Side-chain changes in a nanobody against a restriction endonuclease domain-containing protein

The target was a restriction endonuclease domain-containing protein from Gammaproteobacteria, and the sequence used may represent a single domain of it.

Target sequence: MERATIQDWTQSKVPMKVGGYREVQYRVYRDGNRHYQEICDTTGSPVHTLELPEGMKLDRSSYEVLLRYVLIDVVAA

Starting nanobody: QWQLVESGGGLVQAGGSLRLSCTASGFTFRRSLMGWYRQTAGNEREWVAFIISEGMISYADSVKGRFTISRDNAKNTVYLQMNSLKPEDTAVYYCAALRLSSRNPGTFIQYWGQGTPVTVSS

Backbone model:
């Protein structure tokens, strides 16, 4: 089963609830009919691998939303 | 568990505006990634906008600058303000909630409302 790269390793700064940023890198690939976002820290150590929801557009804006959702606790006012 | 109820759809002239609302029931609203999808006849659903919190928002390119998503966690409600509407925005709009599965890590549990139709006439 061959993986197809959709977006190669991309650096991102994810805002933290307490201020500042967490630096990570991610890539997106297709494996069969499913798409995955692999997330590593700056040293290359794995943090998460996400299966992207169906219907989500395969663009950077979507990947950044998912990245932030997974890495930040969402706190309501 | 979740109940998502959309409202605010209807018929509008091109260039007009509509505001969609979606009210959710459930303990985890403030921890959910909320969003809007739309579907035209014969096509798959496409995402329109997602929101985690103010300042953490994503839009599809086709609506950027025209649509605004917002949420009010005190009211368990997500909104979609749709301005400068075009006939190609005609679709059934679905409210969606996404939550990471604790059972299958790395996957999302996805819930949809019943949809609210929007027709933009030229």
């Amino acid at each position: 089963m061959e993986r197809a790269t959709i977006q190669d390793w991309t650096q991102s700064k994810v805002p933290m609830k307490v201020g500042g940023y967490r630096e990570v890198q991610y890539r997106v690939y297709r494996d069969g009919n499913r798409h995955y976002q692999e997330i590593c820290d700056t040293t290359g150590s794995p943090v998460h691998t996400l299966e992207l929801p169906e219907g989500m557009k395969l663009d950077r804006s979507s990947y950044e939303v998912l990245l932030r959702y997974v890495l930040i606790d969402v706190v309501a006012a | 568990q979740w109940q998502l109820v959309e409202s605010g759809g209807g018929l509008v002239q091109a260039g007009g505006s509509l505001r969609l609302s979606c009210t959710a029931s459930g303990f985890t609203f403030r921890r959910s990634l909320m969003g809007w999808y739309r579907q035209t006849a014969g096509n798959e659903r496409e995402w329109v906008a997602f929101i985690i919190s103010e300042g953490m928002i994503s839009y599809a390119d086709s609506v950027k600058g025209r649509f605004t998503i917002s949420r009010d966690n005190a009211k368990n409600t997500v909104y979609l303000q749709m301005n400068s509407l075009k006939p190609e925005d005609t679709a059934v709009y679905y409210c969606a909630a996404l939550r990471l599965s604790s059972r299958n890590p790395g996957t999302f549990i996805q819930y949809w409302g019943q949809g609210t139709p929007v027709t933009v006439s030229s």

The site on the target combined a helical face bearing Ser62, Val65, Arg68, Tyr69 and Asp73, a strand from His48 to Glu51, and a loop from Pro53 to Lys57. Numbering runs sequentially along each chain and follows no antibody scheme. All structures and binding effects here were predicted, not measured, and may be mistaken.

At the start, the binder's CDR1 and CDR2 loops met the helix, CDR3 reached from the strand to target Tyr69, and framework Trp47 lay against the target's loop. Each round altered the working design, meaning the best so far, and was compared with it.

Round 1 tried S58A in CDR2, where the serine hydrogen-bonded to target Ser61 and rested against Val65. The predicted effect was neutral. Alanine kept the Val65 contact but gave up the hydrogen bonds, suggesting that they contributed little in this pose.

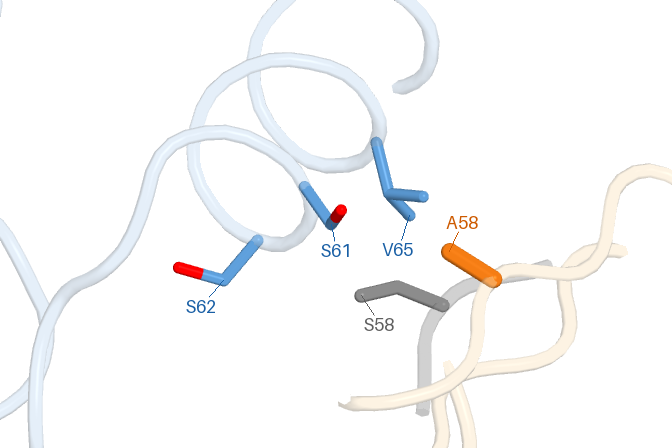
S58A, with the old side chain in gray, the new one in orange, and target Ser61, Ser62 and Val65 in blue. Dashes in these pictures mark polar contacts in a single prediction; the discussion ignores those that don't recur across predictions.

Round 2 made R30S in CDR1, replacing an arginine with no lasting target contact. The modelled interface was essentially unchanged. Serine found no partner either, as might be expected at a peripheral position.

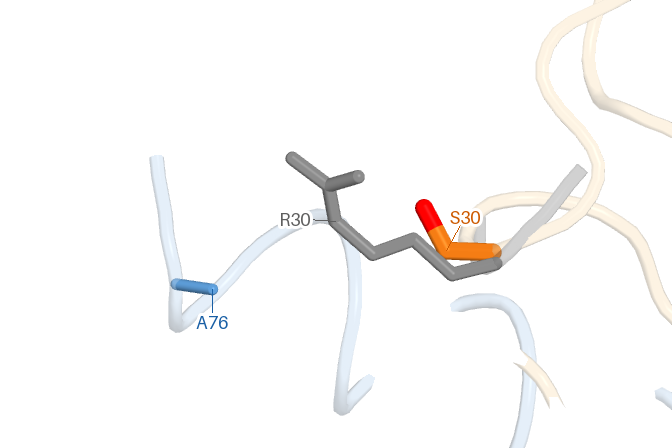
R30S, shown with target Ala76.

In round 3, L33Y replaced a CDR1 leucine that lay against target Tyr69. The predicted effect was strongly negative. The binder could no longer be placed reliably, so there were no contacts to interpret, but a rigid aromatic ring may have been too bulky here.

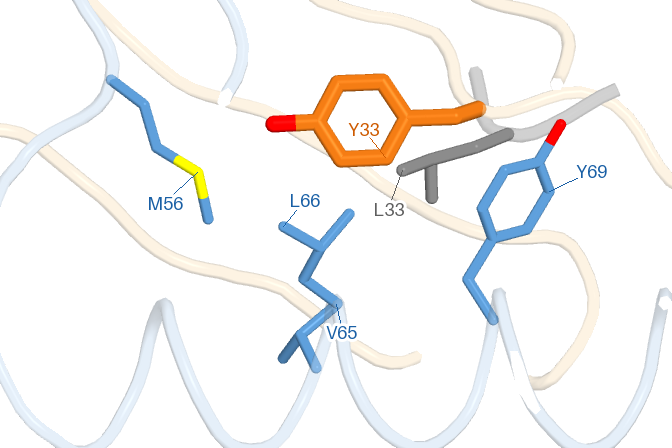
L33Y, shown with target Met56, Val65, Leu66 and Tyr69.

Round 4 tested I52V in CDR2, where isoleucine touched target Val65, Arg68 and Tyr69. The modelled interface held about level. Valine, one carbon smaller, lost Arg68 but still reached the other two, which apparently sufficed.

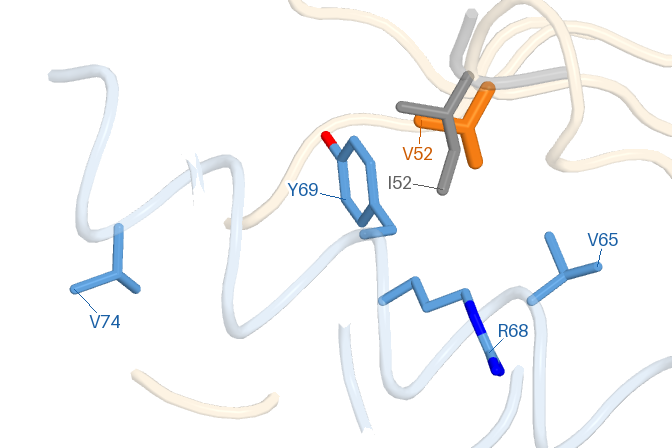
I52V, shown with target Val65, Arg68, Tyr69 and Val74.

Round 5 combined E54D and I57T in CDR2. The glutamate had no stable partner, and the isoleucine only grazed target Val65. The modelled interface improved greatly, and both changes entered the working design. Binder Asp54 formed a salt bridge with target Arg68, while Thr57 remained a marginal contact.

The pose also shifted. Binder Tyr37 gained a hydrogen bond to the backbone of target Glu54, binder Trp47 met target Gly55, and binder Arg31 traded its backbone hydrogen bond with target Tyr69 for contact with Ala77. Some CDR2 packing on the helix was lost. The shorter acid may have placed its charge better, but neither change was tested alone, so the credit belonged to the pair.

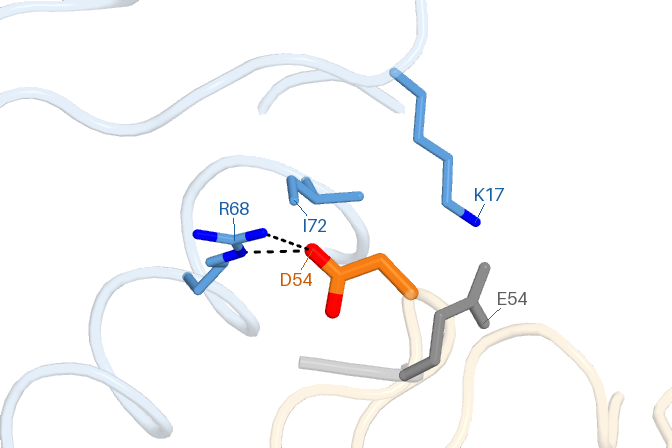
E54D, with the old binder laid onto the new pose, shown with target Lys17, Arg68 and Ile72.

Round 6 paired R31Q in CDR1 with L100H in CDR3. The arginine had touched target Asp73 and Ala77, and the leucine target Leu50, Tyr69 and Val74. Together their predicted effect was negative. Glutamine made only glancing contacts, while histidine gained a hydrogen bond to target His48 but lost Leu50. Poorer packing at either position could have been responsible.

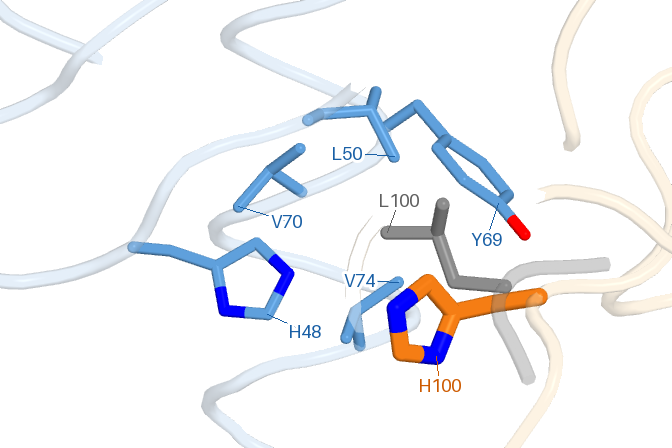
L100H, shown with target His48, Leu50, Tyr69, Val70 and Val74.

In round 7, S53F replaced a CDR2 serine that hydrogen-bonded to target Lys17 and Asp73. The modelled interface deteriorated. Phenylalanine merely brushed Asp73, and binder Leu100 lost its backbone hydrogen bond to target Tyr69. A nonpolar ring was probably a poor substitute for a hydroxyl beside charged partners.

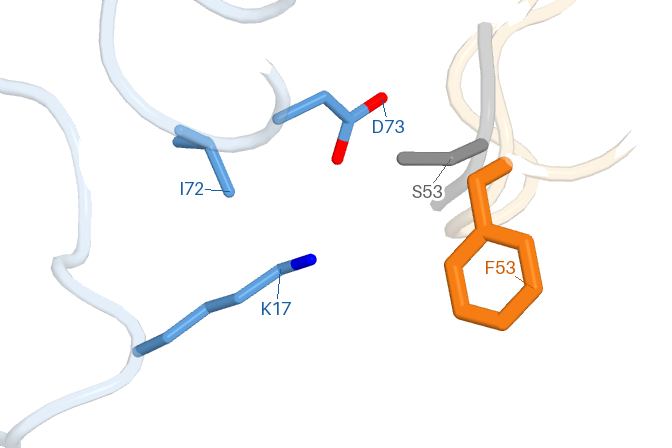
S53F, shown with target Lys17, Ile72 and Asp73.

Round 8 made L98I in CDR3, where leucine sat against target Pro53. The predicted effect was large and negative. Isoleucine left the proline and scarcely reached target Tyr69. Binder Phe50 also lost that proline, and binder Tyr37 lost its hydrogen bond. The two side chains are the same size, so branching nearer the backbone probably spoiled the fit.

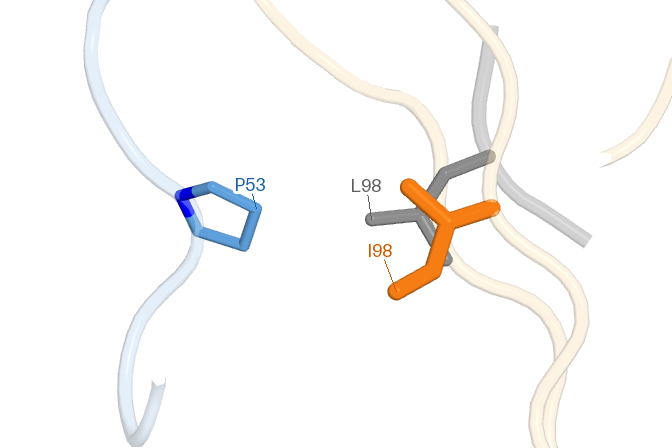
L98I, shown with target Pro53.

Round 9 tried I52D, at an isoleucine that now lay against target Arg68 and Tyr69. The modelled interface deteriorated sharply, and no dependable pose emerged. Despite the nearby arginine, burying a charge in place of a hydrophobic contact was probably costly.

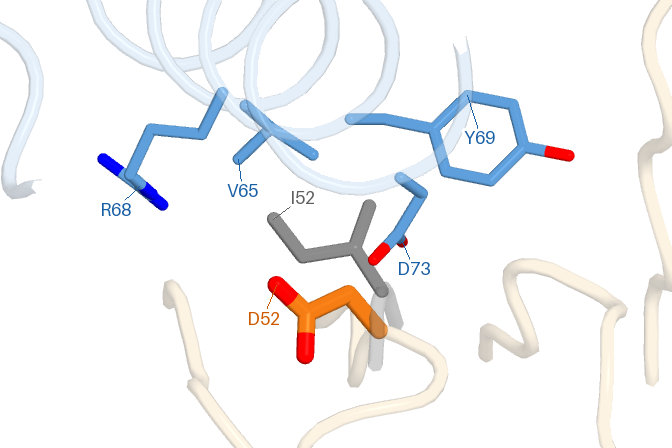
I52D, shown with target Val65, Arg68, Tyr69 and Asp73.

In round 10, F108I replaced a CDR3 ring spanning target Leu50, Pro53 and Tyr69. This had a negative predicted effect. Isoleucine touched target Glu51, Leu52 and Pro53 but no longer reached the helix, and binder Asp61 came close to the like charge of target Asp59. New CDR3 contacts with target Thr49 apparently could not make up for the missing ring.

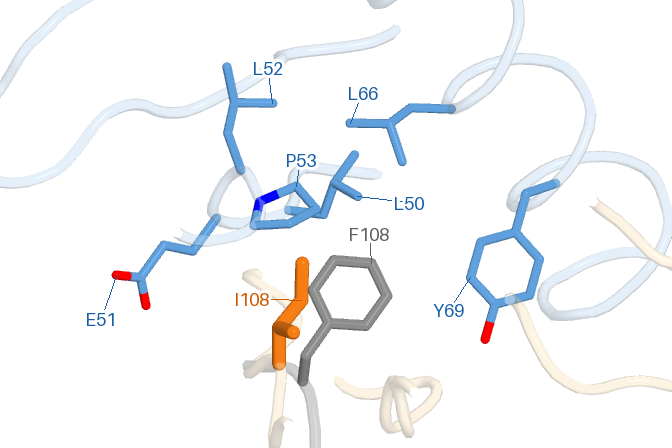
F108I, shown with target Leu50 through Pro53, Leu66 and Tyr69.

Round 11 joined S53K to G106Y. The serine had bonded to target Lys17 and Asp73, while the CDR3 glycine paired backbone to backbone with target Glu51. The modelled interface deteriorated. Tyrosine preserved that pairing and added contact with target His48, whereas lysine lay against Asp73 without the serine's hydrogen bonds. Their loss was a plausible cause, though the two changes could not be separated.

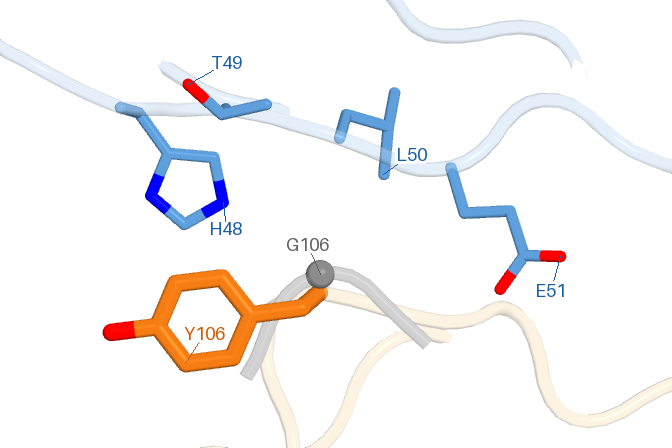
G106Y, shown with target His48, Thr49, Leu50 and Glu51.

Round 12 made S53D alone, again replacing the hydroxyl that engaged target Lys17 and Asp73. The predicted effect was negative. Aspartate held no lasting contact, perhaps because Asp73 repelled it. Every replacement tried here had lost the hydrogen bonds, suggesting a preference for a small, neutral, polar side chain.

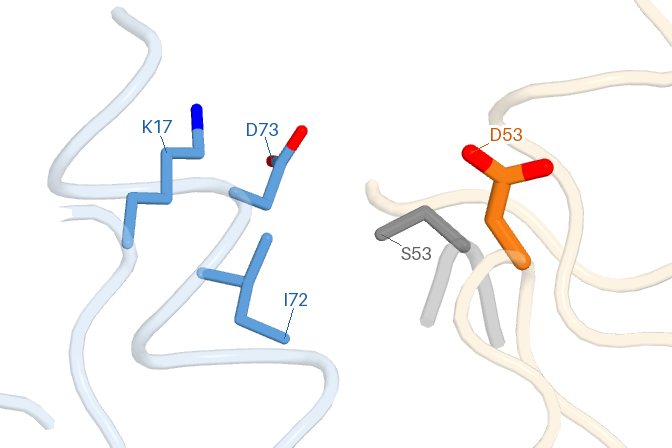
S53D, shown with target Lys17, Ile72 and Asp73.

In round 13, M56S shortened a CDR2 methionine lying across target Glu64, Val65 and Arg68. The predicted effect was positive, and the change joined the working design. Serine still touched Val65 and hydrogen-bonded to Arg68, while binder Ile52 regained contact with Val65. A compact polar group probably suited this charged edge of the helix better than a long, flexible one.

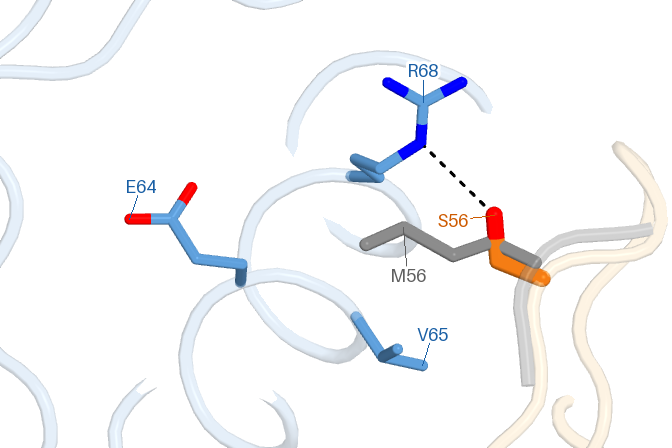
M56S, shown with target Glu64, Val65 and Arg68.

Round 14 tested T107I at a CDR3 threonine that by then had no regular partner. The modelled interface was no better or worse to speak of. Isoleucine only skimmed target Glu51, so its extra hydrophobic surface probably had little to cover.

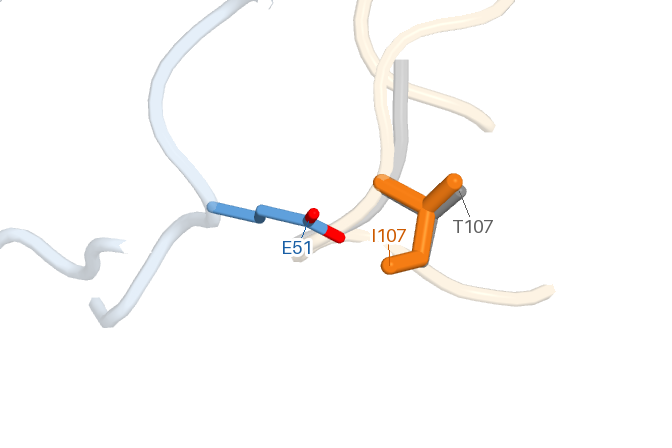
T107I, shown with target Glu51.

Round 15 introduced I52W where isoleucine nestled among target Val65, Arg68 and Tyr69. A strongly negative predicted effect followed. No reliable pose was found, most likely because tryptophan could not fit against the helix.

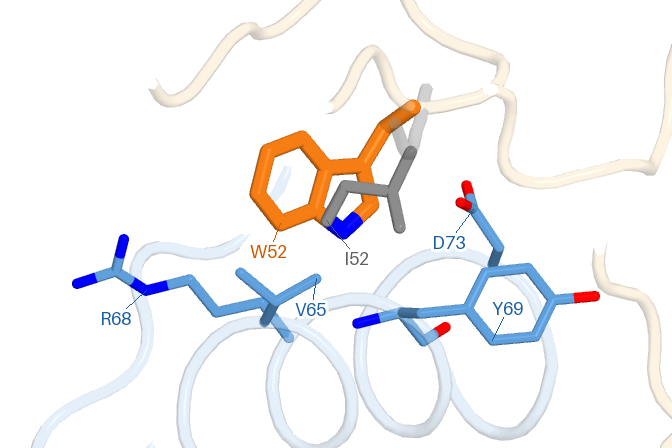
I52W, shown with target Val65, Arg68, Tyr69 and Asp73.

In round 16, L100W enlarged the CDR3 leucine that contacted target Leu50, Tyr69 and Val74. The modelled interface deteriorated greatly. Tryptophan kept those partners and added target His48 and Val70, but the pose shifted, and binder Tyr37 lost its hydrogen bond to the target's loop. Extra local contact seemed to come at the expense of the overall fit.

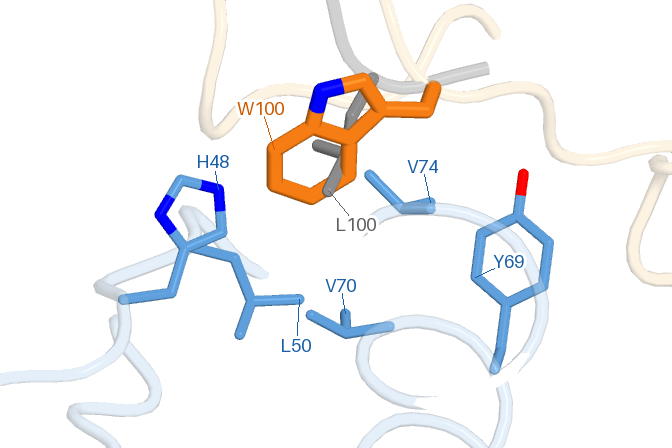
L100W, shown with target His48, Leu50, Tyr69, Val70 and Val74.

Round 17 tried L33M at the CDR1 leucine beside target Tyr69. The predicted effect was neutral. Methionine maintained the contact, although binder Leu100 lost its backbone hydrogen bond. A flexible hydrophobic chain could apparently adapt where tyrosine could not.

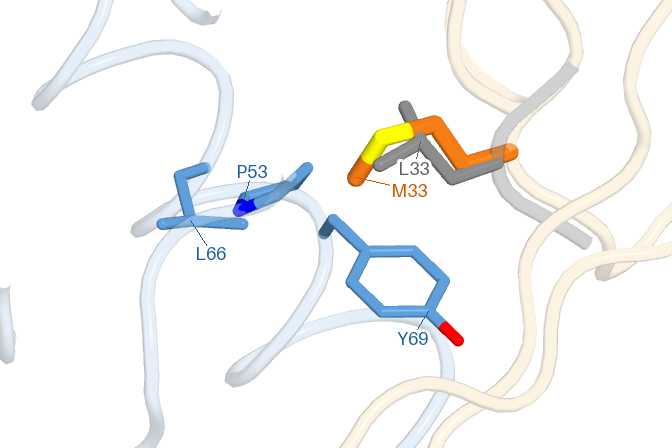
L33M, shown with target Pro53, Leu66 and Tyr69.

Round 18 made F50Y, adding a hydroxyl to a CDR2 ring that rested on target Pro53 and Met56. The modelled interface deteriorated severely. Tyrosine kept Met56, reached target Val65 and hydrogen-bonded to Ser62, but left Pro53. Binder Trp47 and Asp61 also lost their packing against target Lys57. Accommodating the hydroxyl probably drew the binder away from the loop.

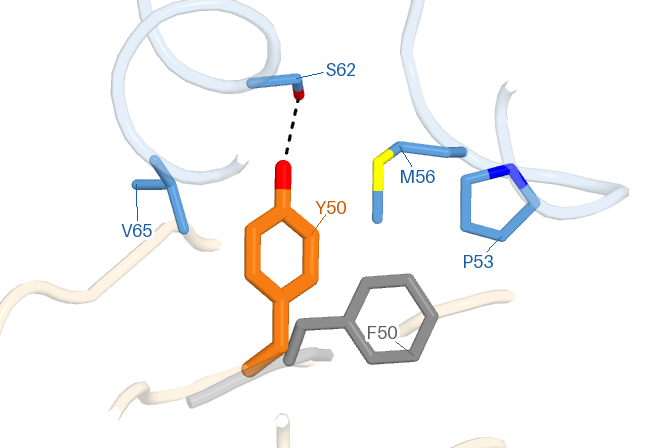
F50Y, shown with target Pro53, Met56, Ser62 and Val65.

Round 19 returned to I52V, with the isoleucine touching target Val65, Arg68 and Tyr69. The predicted effect was positive, and valine was kept. It retained all three partners, while binder Ser58 moved its packing from target Ser62 to Val65. These contacts did not clearly explain the gain. Since the same change was neutral in round 4, its value probably depended on the intervening CDR2 changes.

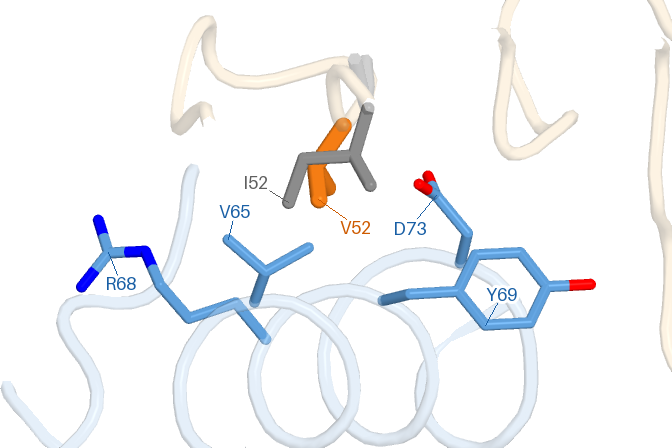
I52V, shown with target Val65, Arg68, Tyr69 and Asp73.

The best design overall carried I52V, E54D, M56S and I57T, all in CDR2. Its modelled interface was confidently placed and greatly improved over the start.

Final nanobody: QWQLVESGGGLVQAGGSLRLSCTASGFTFRRSLMGWYRQTAGNEREWVAFIVSDGSTSYADSVKGRFTISRDNAKNTVYLQMNSLKPEDTAVYYCAALRLSSRNPGTFIQYWGQGTPVTVSS

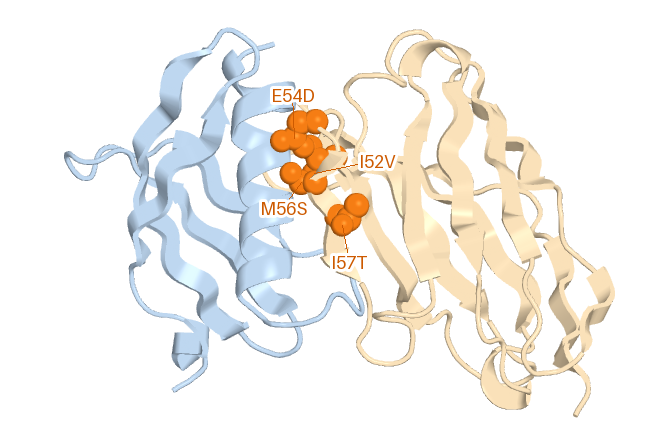
The whole final complex, with the target in pale blue, the binder in pale orange, and side chains that differ from the start as orange spheres.

Against this target, the predictions favored closely fitted hydrophobic side chains around target Pro53 and Tyr69. Binder Phe50 and Leu98 covered the proline, binder Leu33 and Leu100 met the tyrosine, and binder Phe108 bridged the two. Methionine also served at binder position 33, while position 52 did best with a small aliphatic residue. Binder Tyr37 and Trp47 held the target's loop, binder Asp61 formed a salt bridge with target Lys57, and the backbone of binder Gly106 paired with the strand.

Along the charged edge of the helix, the predictions favored short polar side chains: binder Ser53 for target Asp73, and binder Asp54 and Ser56 for target Arg68. Binder positions 30, 58 and 107 tolerated the changes tried. The predictions argued against large rings at binder positions 33, 52 and 100, an acid at 52 or 53, a hydroxyl on the ring at 50, and isoleucine at 98 or 108. An added contact was a poor trade when it disturbed the packing around target Pro53 and Tyr69.